User: Which surface of the PTS cellobiose transporter subunit IIB from Lactobacillales does this antibody Fv cover?

Target: MKRALIICAGGMSSSLIAKKTTDYLQGKGKDIELDATSQSQGAKMIEKDEFDLYLVSPQTKMYFSSLEKAANKKGKPIVNIPPQAYVPIPMGIEKMAKLVENNI

Starting design: VH: QVQLVQSGAEVKKPGASVKVSCKASGYTFTNYFINWMRQAPGQGLEWMGWIDPSFGLATYADKFQGRVTFTLDTSISTAYMELSRLRSDDTAVYYCARFDVNDDKARDYWGQGTLVTVSS VL: DVVMTQSPLSLPVTLGQPASISCRSSQSLLPNISITFFHWYLQKPGQSPQLLIYLVSNRESGVPDRFSGSGSGTDFTLKISRVEAEDVGVYYCMQLYYKPLTFGQGTKLEIK

In silico complex, binder last:
Amino acid sequence: MKRALIICAGGMSSSLIAKKTTDYLQGKGKDIELDATSQSQGAKMIEKDEFDLYLVSPQTKMYFSSLEKAANKKGKPIVNIPPQAYVPIPMGIEKMAKLVENNI
Amino acid sequence: QVQLVQSGAEVKKPGASVKVSCKASGYTFTNYFINWMRQAPGQGLEWMGWIDPSFGLATYADKFQGRVTFTLDTSISTAYMELSRLRSDDTAVYYCARFDVNDDKARDYWGQGTLVTVSS
Amino acid sequence: DVVMTQSPLSLPVTLGQPASISCRSSQSLLPNISITFFHWYLQKPGQSPQLLIYLVSNRESGVPDRFSGSGSGTDFTLKISRVEAEDVGVYYCMQLYYKPLTFGQGTKLEIK
């Protein structure tokens, strides 16, 4: 099981996106799980080193550089989520799933 | 000043194919999906599918699966829709659109439409 | 496929009077209790559809405040408090929560 973490502003969309993207990926036979956390917990969660990929929401893009430093120290990839992938509808979930597959 | 500009009207015979272009400007083309819809004369709107320009990945509505193909030329920021084995009931205005939506806002950008007439 | 059913399909209205359009989805659009991916469009004669109300109740930029949207689950309503001549056209609801994306049949608003 590979795991990806969405670092977000704490909106309801991130949990729903994580759930729907997980269901989509597992429905395709990919052993990948997404979870979400707030920006304020982001660096702490990276330090725990329990995830294989970090995804930074559009609303928290301004924190990317500091989160990237933490992820790089752990040798883990981190990417920005494009706005089109950050919506819990089929179009967004397909884009998020592809983003995760290409970077994990 | 996002713009989607479509190719001109076409007249086709049954059994032919048509390829409609949708040229995008005013934004980074690969960042947003292009959706395709059609509207038969006097009828409602019908979603045909979308394409993700960043991955070249197309999704088609079941009704059109096997007859429609979405392609791209990213060097000129252009999306294409090709519909094959045309029938008279494929006569419609075809639209490309960029749908922007997130958890609190939405904004749409539609092409002007392309009339495709299929007649013998 | 989620079917979007509009009522009425033809809506003649006297200038200055209110109008109301109903849209019903065959499946609930509220599996998420905070966000409903449902839009209203207006297609004026000879034009492309234009986004009017997004996410049930939010007016797009430039849309007059006489337009309002409401609803949840399966039942959605567009209201025009005072119809003006520029409101003539065909109104469509659309859902984008389920694939395929689906539109209502359209409601033709005209001045009688």

Reply: It covers the target's V87 to P90 loop and nearby helical residues, including Q84, M91, E94, K95 and K98, a mix of hydrophobic, polar and charged side chains. All structures and binding outcomes here come from computation, not measurement. HC and LC mark the antibody's heavy and light chains, each numbered sequentially.

User: What does LC Y97L do in the first trial?

Reply: Predicted binding stays about the same. Tyrosine rests against target K20, while leucine only grazes it and the loop, so that packing seems dispensable. The starting design remains the incumbent, the best so far.

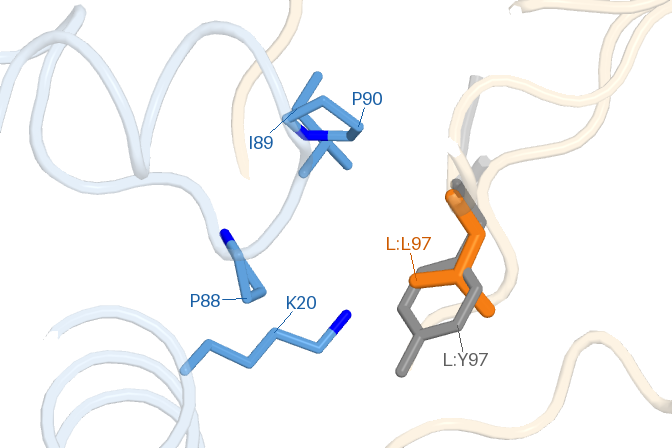
LC Y97L is shown with the old side chain gray, the new one orange, and target K20, P88, I89 and P90 blue. Dashes in these pictures mark polar contacts in a single prediction; the description keeps to bonds found in a majority of the models.

User: And HC W50L together with LC Y97L?

Reply: The pair is predicted to weaken binding greatly. HC W50 lies against target P90 and M91, and the variant cannot be placed reliably. Since LC Y97L alone is neutral, losing tryptophan's broad ring is the likely cause.

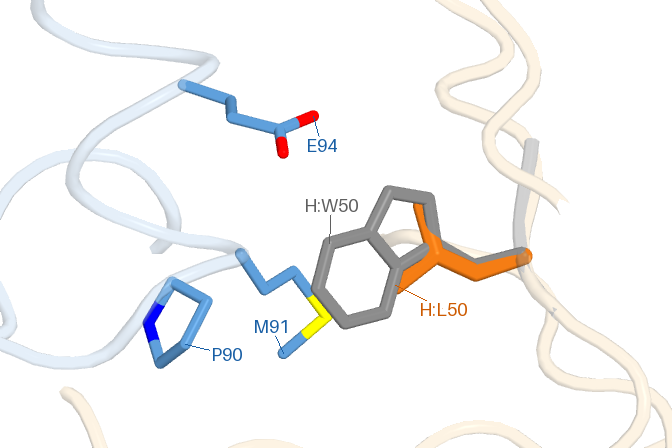
HC W50L is overlaid on the earlier pose beside target P90, M91 and E94.

User: What about HC F33K?

Reply: This variant is far less likely to bind, by the model. Phenylalanine contacts target M91 and K95. The new pose is uncertain, but lysine plausibly sacrifices hydrophobic packing and brings positive charge near K95.

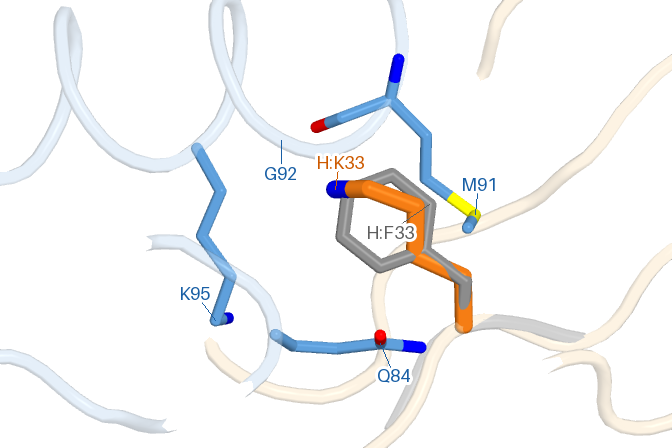
HC F33K is overlaid on the earlier pose near target Q84, M91 and K95.

User: How does HC Y32Q fare with LC Y97L?

Reply: It is expected neither to help nor to hurt. Glutamine keeps tyrosine's contact with target Q84, suggesting that a ring is optional there, and LC L97 again only brushes the target.

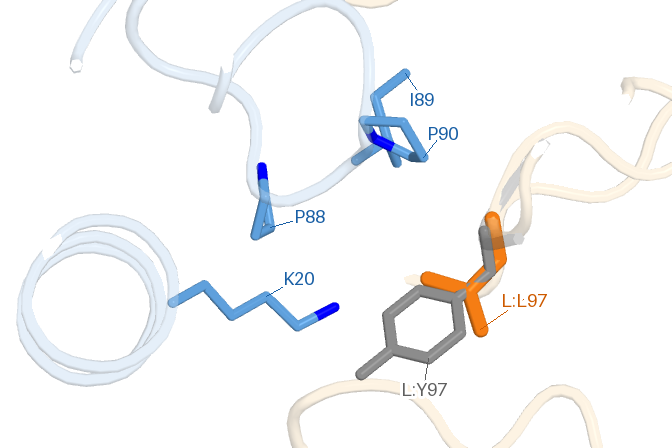
LC Y97L appears with target K20, P88, I89 and P90.

User: Suppose the substitutions are HC N31F and V101K?

Reply: They are expected to hurt. In the incumbent, HC N31 skims target Q84 and K95, and HC V101 skims V87 and I89. Lysine may suit that hydrophobic loop poorly, but no dependable pose emerges and neither substitution is isolated.

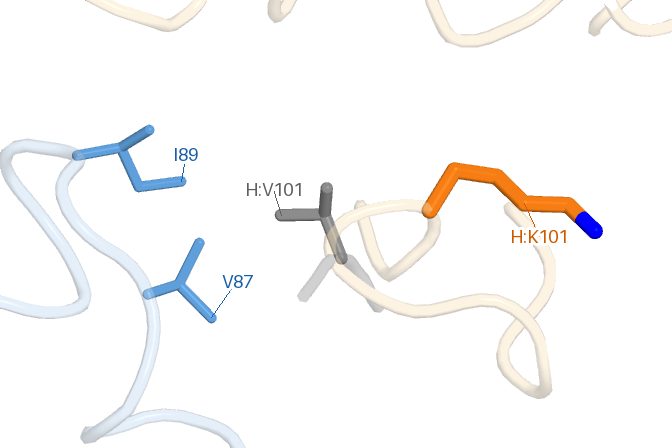
HC V101K is drawn beside target V87 and I89.

User: What happens with HC Y32D and F33D?

Reply: Binding is predicted to weaken sharply. The rings that meet target Q84, M91 and K95 are gone, and the pose is unreliable. Short, charged aspartates are probably poor replacements for that packing surface.

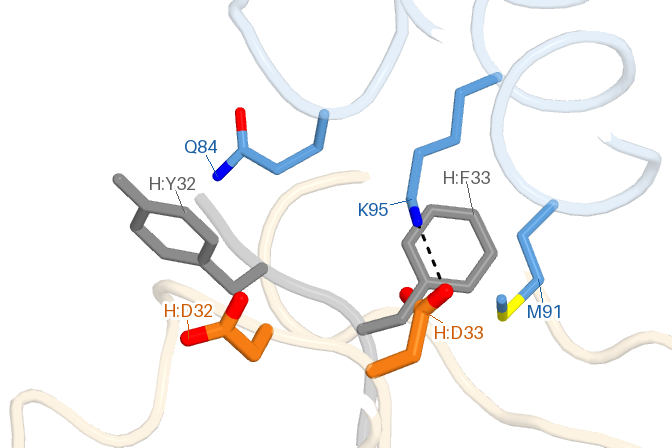
HC Y32D and F33D appear with target Q84, M91 and K95.

User: And HC Y32H, W50G and D103H?

Reply: By the model, this combination is much less likely to bind, and its placement is unclear. Originally HC Y32 meets target Q84, HC W50 covers P90 and M91, and HC D103 hardly reaches S13 and Q59. Removing tryptophan is a reasonable suspect, though the effects cannot be separated.

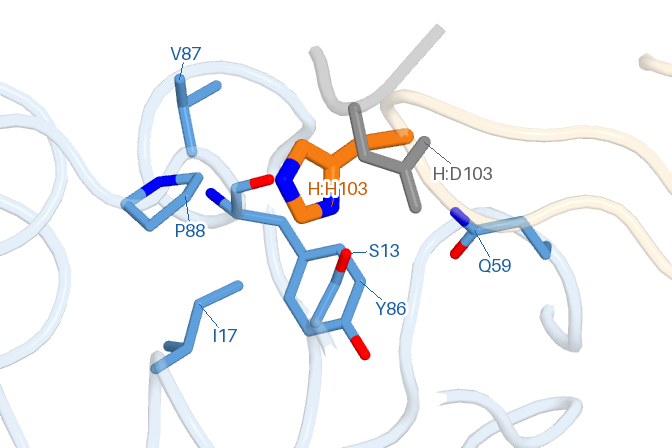
HC D103H is shown near target S13, Q59, Y86 and P88.

User: What does HC D103L do alone?

Reply: It is predicted to strengthen binding. Where aspartate makes only glancing contact, leucine settles against target S13 and Y86, suggesting that a nonpolar side chain fits this patch better. HC F55 also gains target N102, and LC I33 gains P88. This becomes the incumbent.

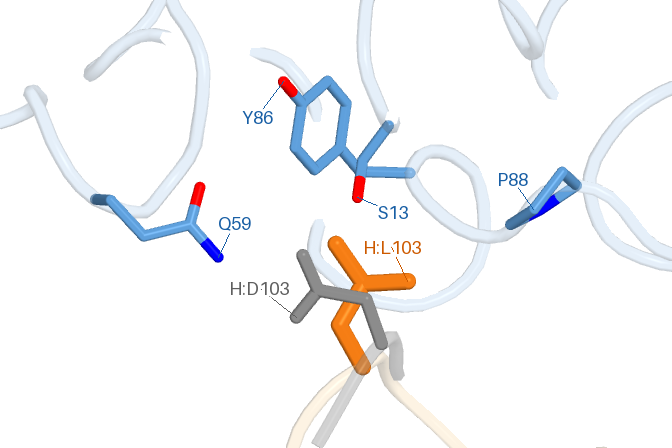
HC D103L appears among target S13, Q59, Y86 and P88.

User: On that background, how about HC S54E and F55Y?

Reply: The pair is expected to help, and both carry forward. Serine's hydrogen bond to target K95 becomes a glutamate salt bridge, while tyrosine keeps phenylalanine's contacts with target K98 and N102. Charge pairing is a plausible explanation, although it is not tested separately.

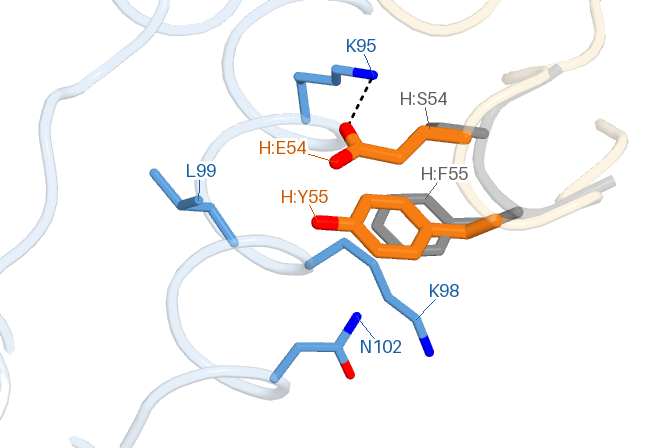
HC S54E and F55Y are drawn with target K95, K98 and N102.

User: What follows from HC N31A, F33E and N102K?

Reply: Together they are predicted to weaken binding. Alanine loses the incumbent's backbone hydrogen bond to target Q84. Glutamate still touches target M91 but loses packing against E94 and K95, and its charge may repel E94. New contacts, including the lysine's with target P83, apparently do not compensate.

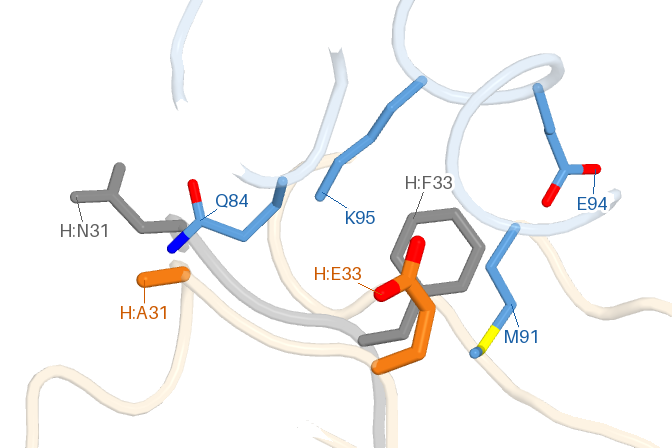
HC F33E and N31A appear with target Q84, M91, E94 and K95.

User: And HC N31D by itself?

Reply: The model finds it about as likely to bind. The hydrogen bond to target Q84 persists, presumably because a backbone interaction can tolerate this similarly sized side chain.

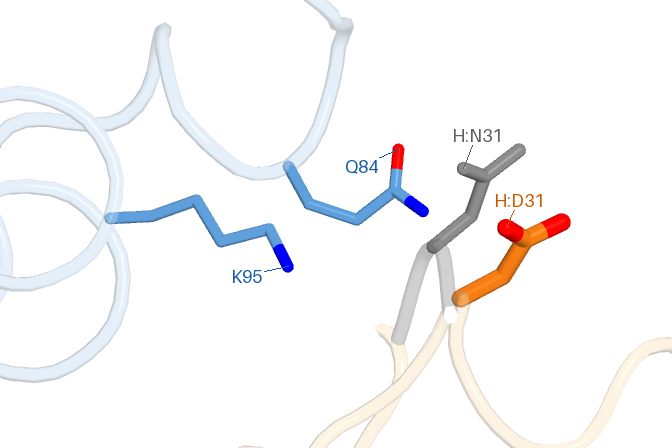
HC N31D is shown beside target Q84 and K95.

User: How do HC Y32Q and L103Y compare with the incumbent?

Reply: Expected binding is essentially unchanged, so neither is kept. Glutamine loosens contact with target Q84, and tyrosine retains S13 but loses leucine's contacts with Y86 and P88. HC V101 gains target I89, perhaps offsetting the losses.

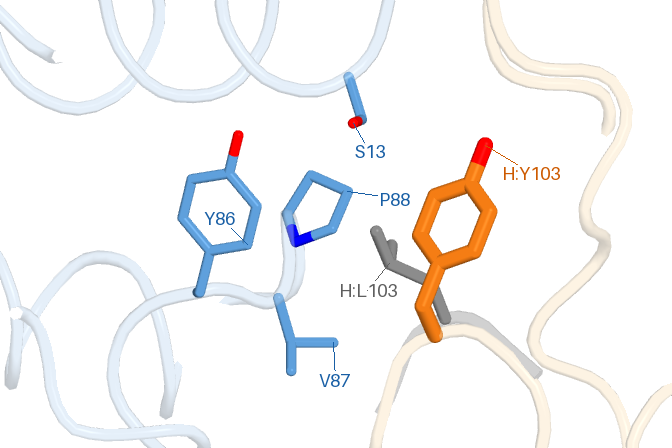
HC L103Y appears with target S13, Y86, V87 and P88.

User: What about HC F33E and L103D with LC Y97L?

Reply: That set is expected to hurt badly. Glutamate keeps target M91 and hydrogen-bonds to Q84, but gives up E94 and K95. Aspartate loses leucine's packing against target S13, Y86 and P88, and LC L97 loses a hydrogen bond to K20. These losses may add up.

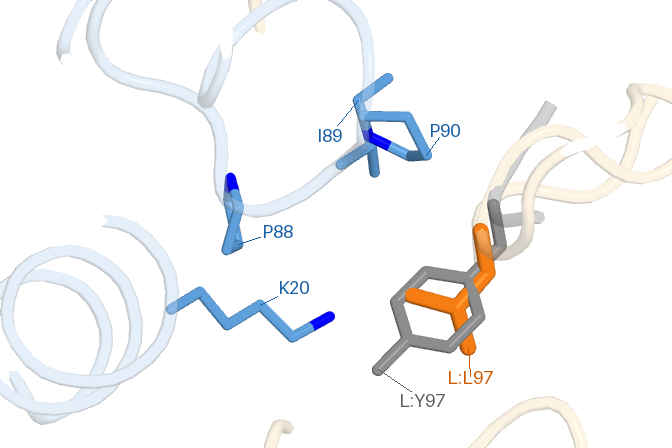
LC Y97L is drawn near target K20, P88, I89 and P90.

User: And a trial of HC F33L, Y55K and L57F?

Reply: It is predicted to weaken binding severely, leaving no trustworthy pose. In the incumbent, HC F33 contacts target M91, E94 and K95, HC Y55 meets K98 and N102, and HC L57 grazes E94. Losing those two rings and putting lysine near target K98 could both contribute.

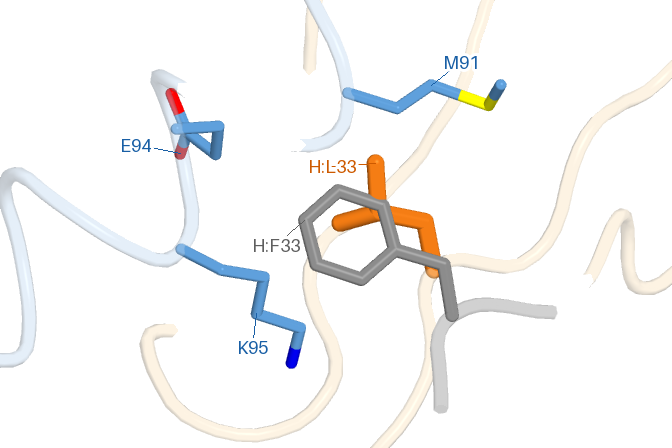
HC F33L appears beside target M91, E94 and K95.

User: What comes of HC N31Y, E54V and L57F?

Reply: The variant is far less likely to bind, by the model. Valine removes a salt bridge to target K95, tyrosine loses the backbone bond to Q84, and HC L103 loses its packing. Phenylalanine reaches target K98 and HC D100 and V101 engage Q84, but seemingly not enough.

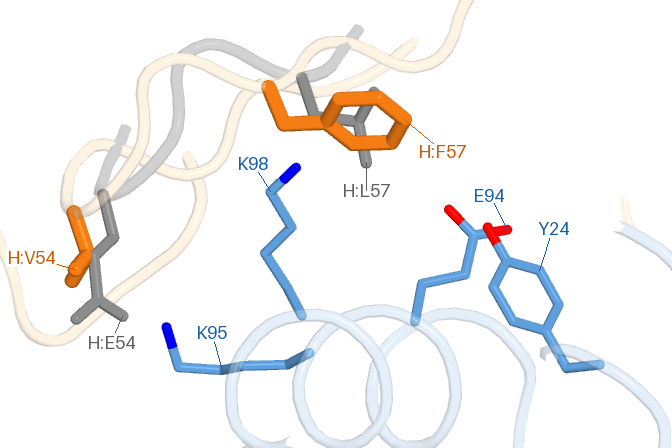
HC L57F and E54V are shown with target E94, K95 and K98.

User: How about HC N102S and A106Q?

Reply: They are predicted to strengthen binding, giving a new incumbent. Serine sits against target P83, whereas asparagine only brushes V87. HC D100 and V101 gain hydrogen bonds to target Q84, and HC V101 meets I89, although HC N31 loses its bond and HC L103 leaves S13 and Y86. The antibody loop may be seating differently. HC position 106 has no stable contact either way, so contacts cannot explain its role.

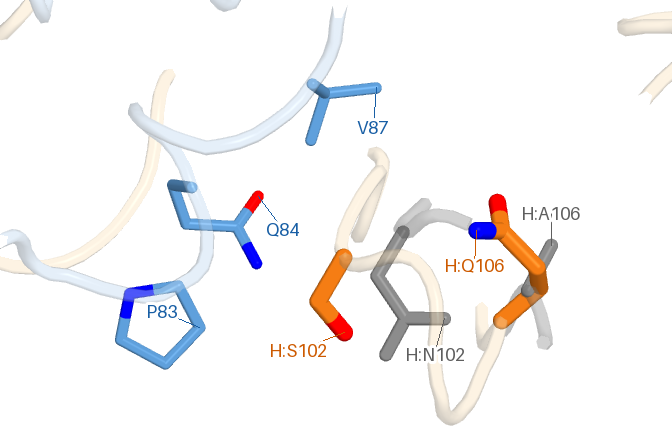
HC N102S and A106Q appear with target P83, Q84 and V87.

User: What does HC W50R do?

Reply: It is expected to hurt greatly. Tryptophan covers target P90, M91 and E94 and hydrogen-bonds to E94, while arginine keeps only M91. Even beside an acidic residue, positive charge apparently cannot replace the ring's fit.

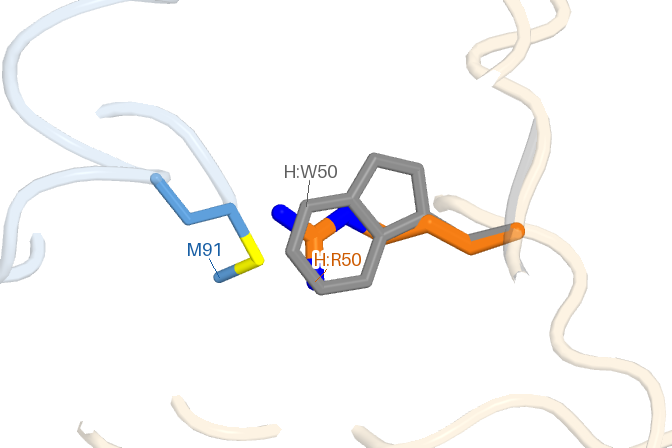
HC W50R is shown by target M91, with the old binder overlaid on the new pose.

User: And HC Y55F and L57Y with LC Y97V?

Reply: This design is more likely to bind, by the model, and becomes the incumbent. HC F55 adds target L99 and N102 to its K98 contact. HC Y57 trades leucine's contact with target E94 for K98, whose long side chain can support aromatic packing. LC V97 loses the hydrogen bond to target K20, while LC K99 gains a salt bridge to E94. No single substitution can take the credit.

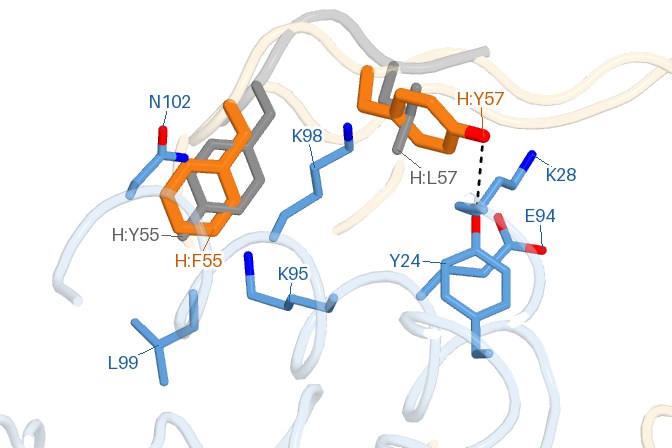
HC Y55F and L57Y appear with target E94, K98, L99 and N102.

User: Which design is best overall?

Reply: That incumbent, which is predicted to be far more likely to bind than the start. It carries HC S54E, L57Y, N102S, D103L and A106Q plus LC Y97V, with HC position 55 back to phenylalanine.

Final design: VH: QVQLVQSGAEVKKPGASVKVSCKASGYTFTNYFINWMRQAPGQGLEWMGWIDPEFGYATYADKFQGRVTFTLDTSISTAYMELSRLRSDDTAVYYCARFDVSLDKQRDYWGQGTLVTVSS VL: DVVMTQSPLSLPVTLGQPASISCRSSQSLLPNISITFFHWYLQKPGQSPQLLIYLVSNRESGVPDRFSGSGSGTDFTLKISRVEAEDVGVYYCMQLVYKPLTFGQGTKLEIK

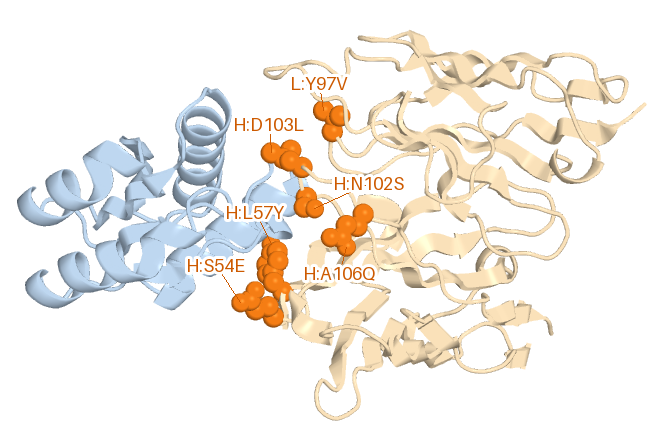
The final complex shows the target pale blue, the binder pale orange, and side chains differing from the start as orange spheres.

User: So what does this target want from a binder?

Reply: The predictions favor aromatic HC F33 and W50 around target M91, bordered by complementary charges: HC D52 and E54 facing target K95, and LC K99 facing E94. They prefer leucine to aspartate at HC position 103, where tyrosine also seems tolerated.

Combined substitutions support rings at HC positions 55 and 57 around target K98, and a small HC S102 beside P83, with HC D100 and V101 hydrogen-bonding to Q84. Nonpolar HC V101, LC I33 and LC F37 cover the target's hydrophobic loop. HC positions 31 and 32 and LC position 97 allow some variation.

The predictions argue against shrinking or charging HC F33 or W50 and, less certainly, against dropping the acid at HC position 54 or placing lysine at HC position 55 or 101.